# Interface mutations in a minibinder against a putative serine/threonine protein kinase

The target is a putative serine/threonine protein kinase, possibly one domain of it.

Target sequence: MTRCGTPAWTAPEIIRGEKYSEKADLYSFGVVMWEMLTRKQPYAGRNFMGVSLDVLEGKRPQIPQDCPAEYKKIMKKCWHNKPEKRPKMEDVVTFLDSLIGEDNDRDQP

Starting design: MSERARRRLYRLLLRARRSDYRRAIRERKRLEREAGRLSRRALFRLILRFLKRLAKSRARKFEEILAEVEEEDDDDQ

A model of the two together, with the target as the first chain:
């Protein structure tokens, strides 16, 4: 175990040794979204086994109460336990683009 | 696409994941310095823009690897 949080980015289907798809990357992206927002390590204080068990049980990093609602919504969809419930990465791009575009259109500073 | 090609596709996509996402976490610190004297909303906006770029990069990488795998799969037929 070196200095990476790789176990926290591993989708539950991979931990279970099941067939997986590109949706496993969406799971990792969701956890990265949380890290970018909080600047914290996911599952802090847990070893590799503990993180794996938490992930399999559906436990996810604690979302701060001041997290913007739309950010929270897509983050939770990305790290959904079931891969088929996760969005496509292109849908995530479209969602993020719309949030950025609305701010740009309204900002005339 | 064959099952072998599909497994190769996902293996390649997930192997590249660590490098891209570790770079993203390091970038968070840079975005804080960039936002510096600005507001928390300015930092959030920078985070959204970075995440959009990252998501686009991952979607493109998936398509690139898919094309390579499908091309090799067709050649093997």
């Amino acid at each position: 175990m070196t200095r990476c949080g790789t176990p926290a980015w591993t989708a539950p289907e991979i931990i279970r040794g099941e067939k997986y798809s590109e949706k496993a990357d969406l799971y990792s992206f969701g956890v990265v979204m949380w890290e970018m927002l909080t600047r914290k390590q996911p599952y802090a204080g847990r070893n590799f086994m503990g993180v794996s068990l938490d992930v399999l049980e559906g436990k996810r990093p604690q979302i701060p109460q001041d997290c913007p609602a739309e950010y929270k919504k897509i983050m939770k969809k990305c790290w959904h336990n079931k891969p088929e419930k996760r969005p496509k990465m292109e849908d995530v791009v479209t969602f993020l683009d719309s949030l950025i575009g609305e701010d740009n259109d309204r900002d005339q500073p | 696409m064959s099952e072998r090609a599909r497994r190769r596709l996902y293996r390649l996509l997930l192997r590249a994941r660590r490098s891209d996402y570790r770079r993203a976490i390091r970038e968070r610190k840079r975005l804080e310095r960039e936002a510096g004297r600005l507001s928390r909303r300015a930092l959030f906006r920078l985070i959204l823009r970075f995440l959009k770029r990252l998501a686009k990069s991952r979607a493109r990488k998936f398509e690139e690897i898919l094309a390579e795998v499908e091309e090799e799969d067709d050649d093997d037929q």

Nothing here is measured in a laboratory: the structures are computed, and each effect is called from how a structure prediction model scores the interface.

## Trial 1: L13V + R22K + L48D

The starting design is the first incumbent. Two mutations fall in its first helix, where binder Leu13 rests on target Glu22 and binder Arg22 on target Cys4. The third is in the second helix, where binder Leu48 sits among target Tyr71, Leu99 and Ile100. The triple mutant scores far below the incumbent, which stays. The model no longer places the binder with confidence, so no new contacts can be read. A likely contributor is Asp48, which would put a charge among largely nonpolar target residues, but the three changes are not separated.

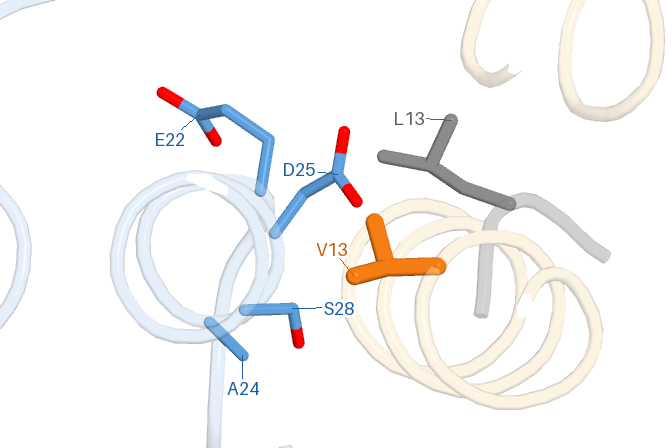
Close-up of L13V with target residues Glu22, Ala24, Asp25 and Ser28; the old side chain is gray, the new one orange and the target blue, with the variant laid onto the earlier design's pose. Each close-up shows one of several predicted models, with close polar atoms joined by dashes; the text follows the consensus of the predictions, so the two can differ.

## Trial 2: Y10F + L51N + L54G

Binder Tyr10, in helix 1, lies against target Tyr20, Ser21 and Glu22. In helix 2, binder Leu51 reaches target Phe29, Met33 and Tyr71, while binder Leu54 touches Phe29. With all three replaced, the design is far less likely to bind, by the model, and the incumbent is kept. The predicted pose is too uncertain to yield contacts. Asn51 and Gly54 both remove nonpolar surface facing Phe29, which may be the main loss; the trial cannot say how much each mutation contributes.

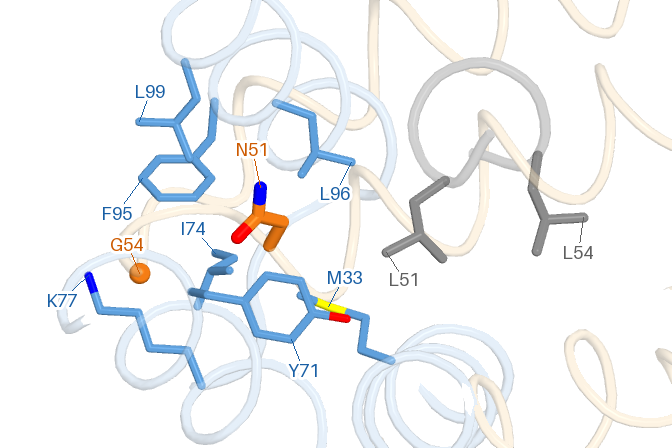
Close-up of L51N and L54G, laid onto the earlier design's pose, with target residues including Met33, Tyr71, Leu96 and Leu99.

## Trial 3: Y10K + L51R + A59Q

The same Tyr10 and Leu51 change again, this time to basic residues, together with binder Ala59, a small helix 2 residue resting on target Met89. Predicted affinity is far lower, and the incumbent remains in place. Again, the model gives no dependable arrangement of the two chains. Arg51 would bring a long, charged side chain to a nonpolar patch, a plausible source of trouble, though Lys10 and Gln59 could share the blame.

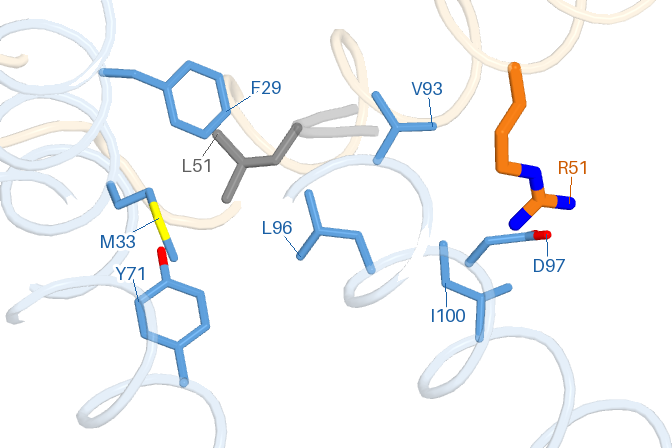
Close-up of L51R, laid onto the earlier design's pose, with target residues including Phe29, Met33, Tyr71 and Leu96.

## Trial 4: K52D

Binder Lys52, in helix 2, lies along target Val93, Leu96, Asp97 and Ile100 and forms a salt bridge with Asp97. This mutation is made alone, so its effect is isolated: the variant scores far below the incumbent, which is not replaced. No reliable contacts are available for Asp52. The likely reason is charge, since an acidic side chain would face target Asp97 where a basic one had paired with it.

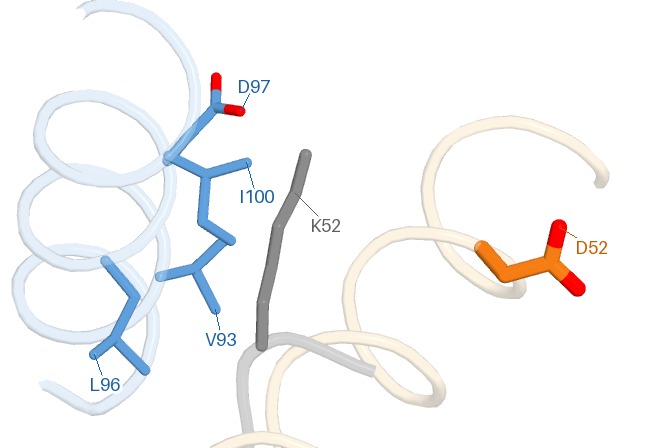
Close-up of K52D, laid onto the earlier design's pose, with target residues Val93, Leu96, Asp97 and Ile100.

## Trial 5: R18Q

Binder Arg18 is in helix 1, at the margin of the interface, with only slight contact to target Thr6 and Trp9. Changing it to Gln leaves the prediction about level, and the incumbent is retained. Gln18 has equally light contact with target Arg3, Cys4 and Trp9. A side chain that contributes so little on either side of the change probably has little influence on the score.

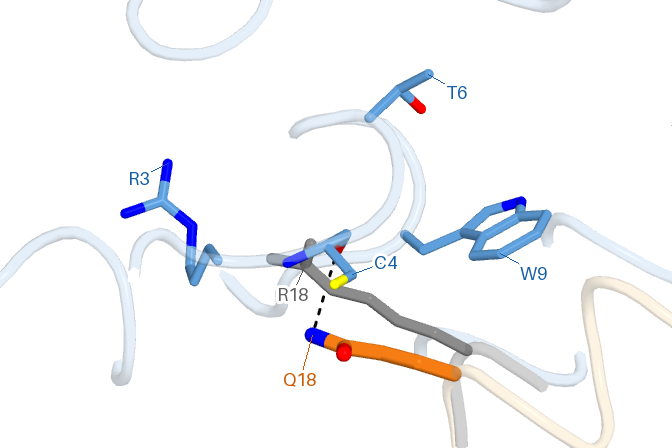
Close-up of R18Q with target residues Arg3, Cys4, Thr6 and Trp9.

## Trial 6: Y21Q

Binder Tyr21, in helix 1, has a broad set of contacts: target Trp9, Asp25, Ser28, Phe29 and Val32, plus a hydrogen bond to Asp25. Replaced by Gln, it gives a design more likely to bind, by the model, and Y21Q is carried forward in the new incumbent. Gln21 itself keeps only Trp9. Elsewhere, binder Leu13 now meets target Tyr20, Ala24 meets Val32 and Glu27 meets Met36, while the salt bridge from binder Glu3 to target Lys19 is lost. The smaller side chain may let the helix settle better, but the contact list alone does not explain the gain.

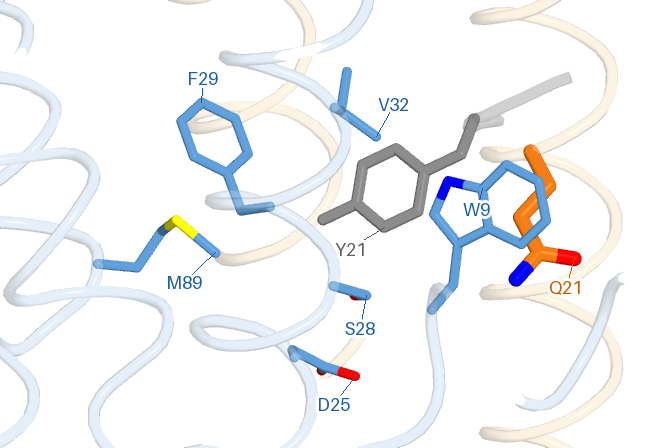
Close-up of Y21Q with target residues including Trp9, Asp25, Phe29 and Val32.

## Trial 7: L54V + A55Y

Both mutations are in helix 2. Binder Leu54 touches target Phe29, and its neighbor Ala55 fits against Phe29 and Met89. The double mutant falls far short of the incumbent, which stands. The model offers no trustworthy pose for it. One possible reason is size: Tyr is much bulkier than Ala at a position already in contact with the target. Val54 is also shorter than Leu, and the pair is not resolved.

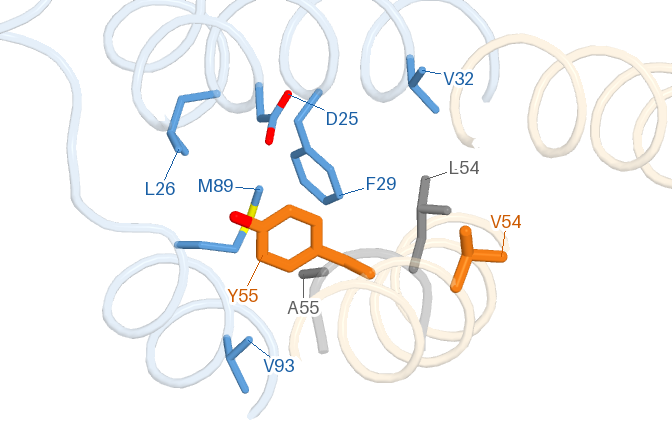
Close-up of L54V and A55Y, laid onto the earlier design's pose, with target residues including Phe29, Val32, Met89 and Val93.

## Trial 8: R6W + F44V + L51V

Binder Arg6, near the start of helix 1, makes only light contact with target Lys19. In helix 2, Phe44 lies on target Pro68 and Tyr71, and Leu51 now reaches Phe29, Met33, Met36, Tyr71 and Leu96. Predicted affinity drops by a large margin with all three changed, so the incumbent holds. Contacts cannot be assigned with confidence. Val44 and Val51 are both smaller than the residues they replace and would probably fill less of the nonpolar surface; Trp6 remains a possible cause too.

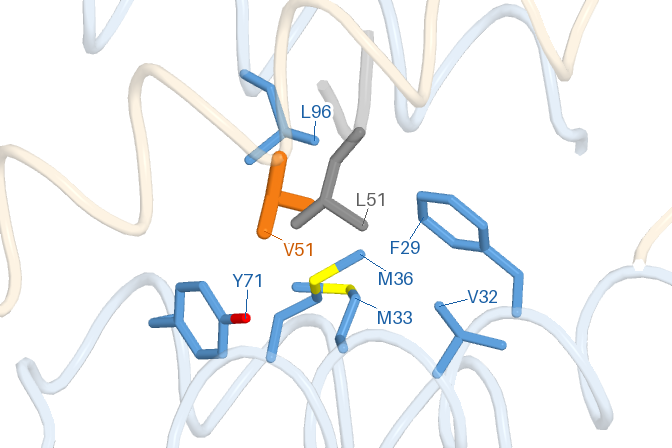
Close-up of L51V with target residues including Phe29, Met33, Tyr71 and Leu96.

## Trial 9: R17Q + L54F + F62Y

Binder Arg17, in helix 1, rests on target Ser28. In helix 2, binder Leu54 touches target Phe29, and Phe62 touches Glu22. The triple mutant scores above the incumbent and takes its place, carrying all three mutations forward. Gln17 contacts target Trp9 and hydrogen-bonds to Ser28. Phe54 spans Trp9, Phe29 and Val32. Tyr62 reaches Tyr20, Ser21 and Glu22, with a hydrogen bond to the backbone of Glu22. These added aromatic and polar contacts fit the improvement, though no single mutation can claim it.

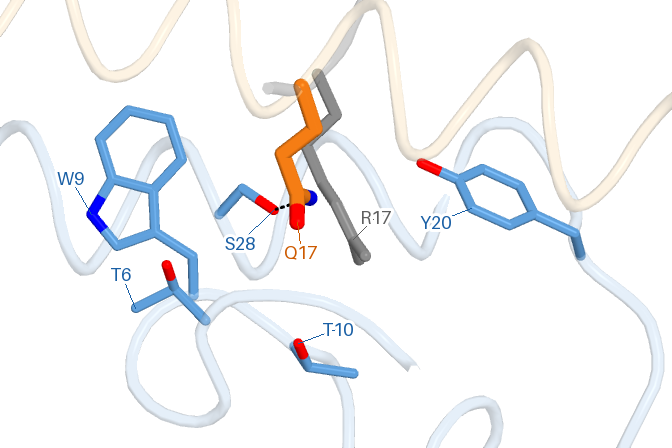
Close-up of R17Q with target residues including Trp9, Thr10, Tyr20 and Ser28.

## Trial 10: R40F

Binder Arg40, at the start of the helix 2 contact surface, forms a salt bridge with target Asp66. Mutated to Phe, it leaves the predicted affinity essentially unchanged, and the incumbent keeps Arg40. Phe40 lies against target Pro68 instead. A nonpolar contact seems to compensate for the lost ion pair, which would account for the even result.

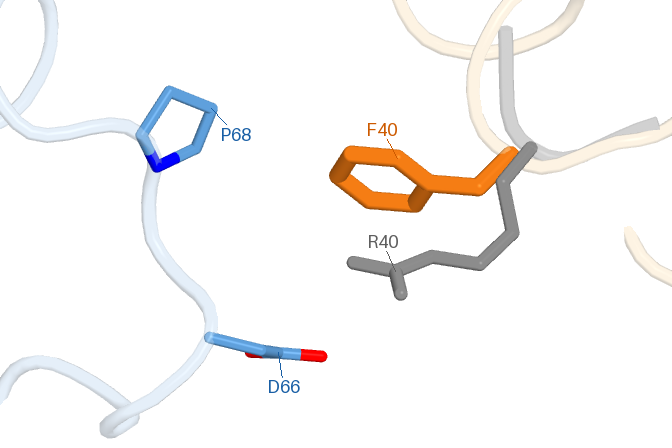
Close-up of R40F with target residues Asp66 and Pro68.

## Trial 11: L13F + A55Y

Binder Leu13 now touches target Tyr20, and binder Ala55 still sits against Phe29 and Met89. With aromatic residues at both positions, the design is far less likely to bind, by the model, and the incumbent survives. Yet the new side chains gain contacts: Phe13 meets Tyr20 and Asp25, while Tyr55 meets Leu26, Phe29, Met89, Val92 and Val93. Binder Tyr62, however, loses its contact with Ser21 and its hydrogen bond to the Glu22 backbone. Added bulk may disturb the surrounding fit, but which mutation is responsible stays open.

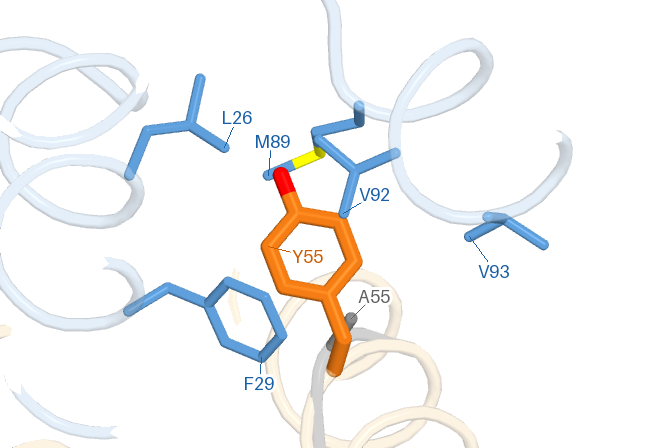
Close-up of A55Y with target residues Leu26, Phe29, Met89, Val92 and Val93.

## Trial 12: D20N + A24L + E27D

All three positions are in helix 1. Binder Asp20 has marginal contact with target Trp9, Ala24 fits against Trp9 and Val32, and Glu27 touches Met36. Together the mutations score far below the incumbent, which is unchanged. Asn20 has no steady contact, Leu24 keeps Val32 but not Trp9, and Asp27 only grazes Met36. Binder Gln17 and Gln21 also lose Trp9. The larger Leu24 may push the helix away from Trp9, although the other two mutations could contribute.

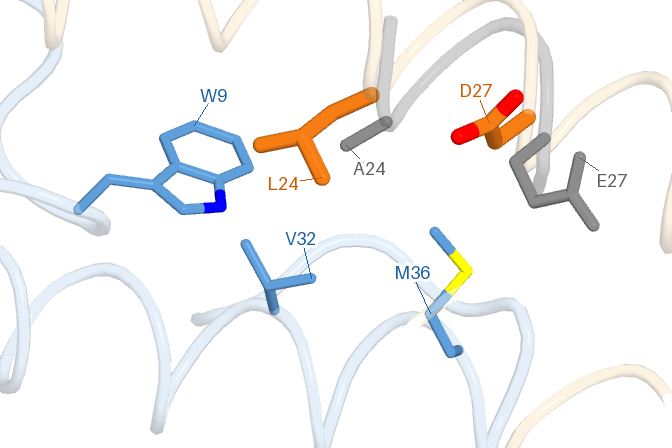
Close-up of A24L and E27D with target residues Trp9, Val32 and Met36.

## Trial 13: E63K

Binder Glu63, toward the end of the helix 2 contact surface, lies near target Glu22, a pairing of like charges. Reversing its charge makes no real difference to the score, and the incumbent continues with Glu63. Lys63 forms a salt bridge with target Glu90, and binder Arg41 gains a hydrogen bond to the backbone of Asp103. On charge alone an improvement might be expected; the contacts do not explain its absence.

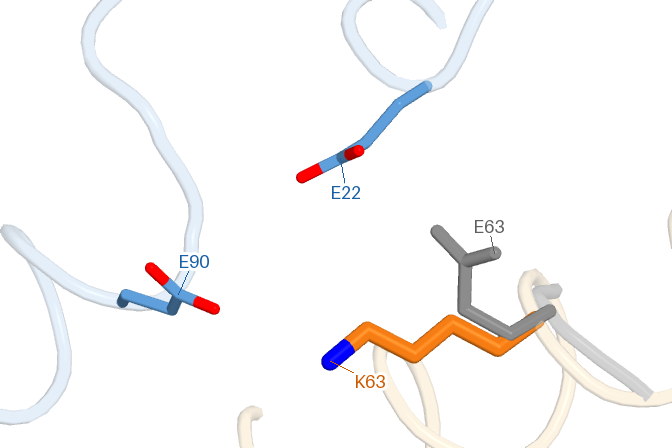
Close-up of E63K with target residues Glu22 and Glu90.

## Trial 14: L13A + R58M

Binder Leu13, in helix 1, touches target Tyr20. Binder Arg58, in helix 2, lies against target Asp25 and forms a salt bridge with it. The double mutant has higher predicted affinity and becomes the incumbent with both changes. Ala13 retains Tyr20. Met58 gives up the salt bridge but touches Asp25, Phe29 and Met89. Its uncharged, flexible side chain probably suits the nonpolar pair better, though the share owed to Ala13 is unknown.

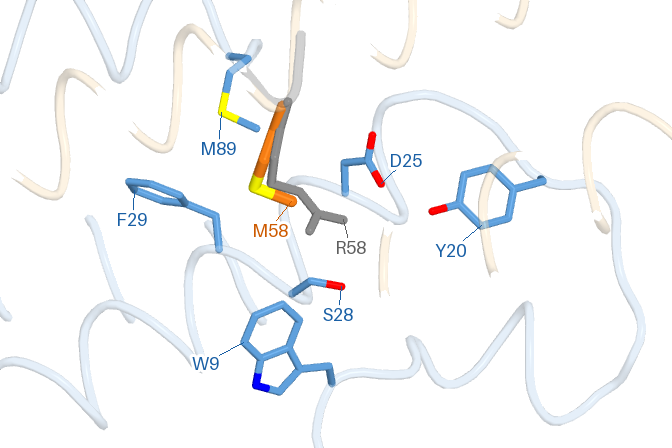
Close-up of R58M with target residues including Trp9, Asp25, Phe29 and Met89.

## Trial 15: A13V + A24L + R28E

Three helix 1 residues change: binder Ala13, on target Tyr20; Ala24, on Trp9 and Val32; and Arg28, on Arg39 and Lys40. The variant scores below the incumbent, a plain loss rather than a collapse, and is set aside. Val13 keeps Tyr20, and Leu24 even adds Glu35 and Met36. Glu28, however, sits near target Glu35, and binder Glu32 and Ala35 lose Arg39. Like charges at Glu28 and Glu35 offer one likely reason, not an isolated one.

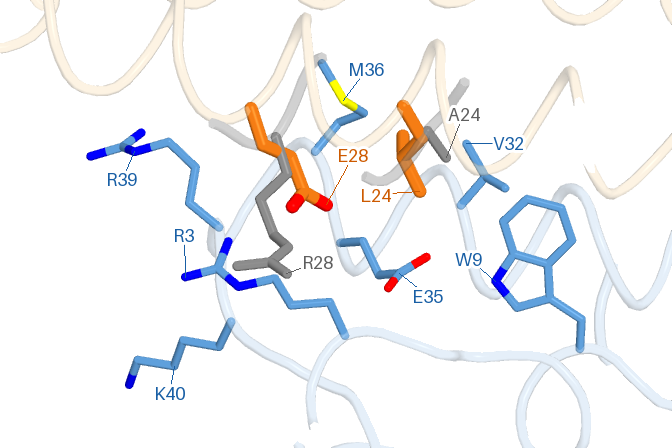
Close-up of A24L and R28E with target residues including Trp9, Val32, Glu35 and Arg39.

## Trial 16: A24V

Binder Ala24 changes alone, from its place against target Trp9 and Val32. The outcome is a near tie, so Ala24 stays in the incumbent. Val24 touches the same two target residues. Binder Arg28 and Glu32 gain salt bridges with Glu35 and Arg39, respectively, while binder Phe54 loses Trp9. The modest increase in size appears tolerable, with gains and losses roughly offsetting.

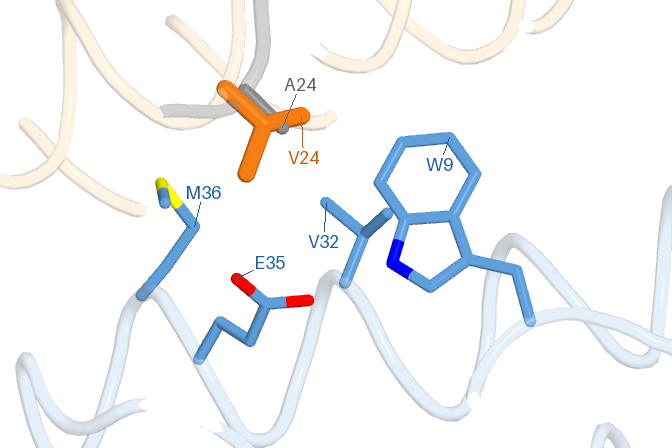
Close-up of A24V with target residues Trp9, Val32, Glu35 and Met36.

## Trial 17: A13S + E32S + A59N

Binder Ala13 touches target Tyr20, Glu32 touches Arg39, and Ala59, in helix 2, touches Met89. Replacing all three gives a score close to the incumbent's, and the incumbent is not displaced. Ser13 and Asn59 preserve their contacts, while Ser32 retains only a trace of its own. Small or moderately sized polar residues seem acceptable here as a set, although offsetting effects cannot be excluded.

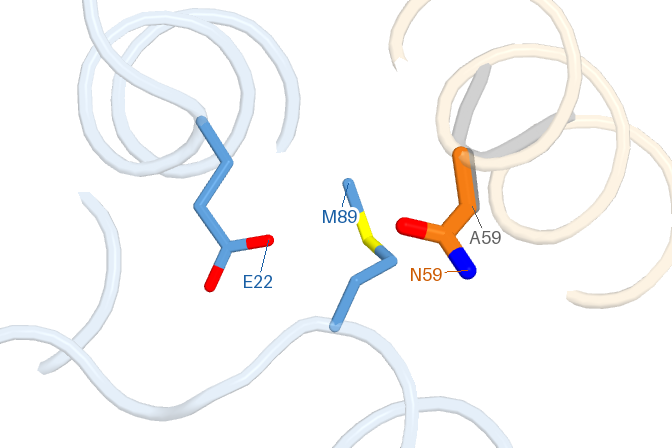
Close-up of A59N with target residues Glu22 and Met89.

## Final design

The overall best is the double mutant from Trial 14. Relative to the start it carries L13A + R17Q + Y21Q + L54F + R58M + F62Y, and its predicted affinity is far higher.

Final design: MSERARRRLYRLALRAQRSDQRRAIRERKRLEREAGRLSRRALFRLILRFLKRFAKSMARKYEEILAEVEEEDDDDQ

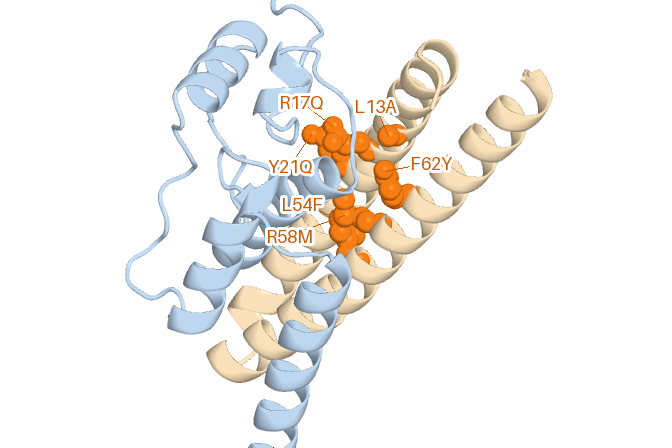
The whole final complex, with the target pale blue, the binder pale orange and the side chains that differ from the start shown as orange spheres.

## What this target wants from a binder

The predictions favor a nonpolar core on helix 2. Leu51 faces target Phe29, Met33, Tyr71 and Leu96, and every trial replacing it, with Asn, Arg or Val, scores far lower, always alongside other changes. Nearby, Phe54 and Met58 belong to improving combinations that cover Phe29. Gly or Val at 54 appears only in failing ones. Ala55 is best left small: Tyr accompanies a large loss twice.

Charge matters most clearly at Lys52, whose partner is target Asp97; Asp there is strongly disfavored on its own. Arg41 and Arg45 pair with target Asp103 and Asp107 in the final model, but neither is tested by mutation.

Helix 1 seems to want modest side chains around target Trp9 and Tyr20. Gln21 is favored over Tyr by itself, and Gln17 arrives within a successful combination. Ala24 can become Val at no clear cost, whereas Leu appears in two losing combinations. At 13, Ala or Ser looks safer than Val or Phe, with the evidence again coming from combinations. Tyr62, from helix 2, complements this region by reaching Tyr20 and the Glu22 backbone.

Positions 18, 40 and 63 tolerate the single changes tried, so they offer room for adjustment rather than obvious gains. What the predictions advise against is acidic residues facing target acids, polar or shortened side chains in the nonpolar core, and extra bulk where Ala already fits.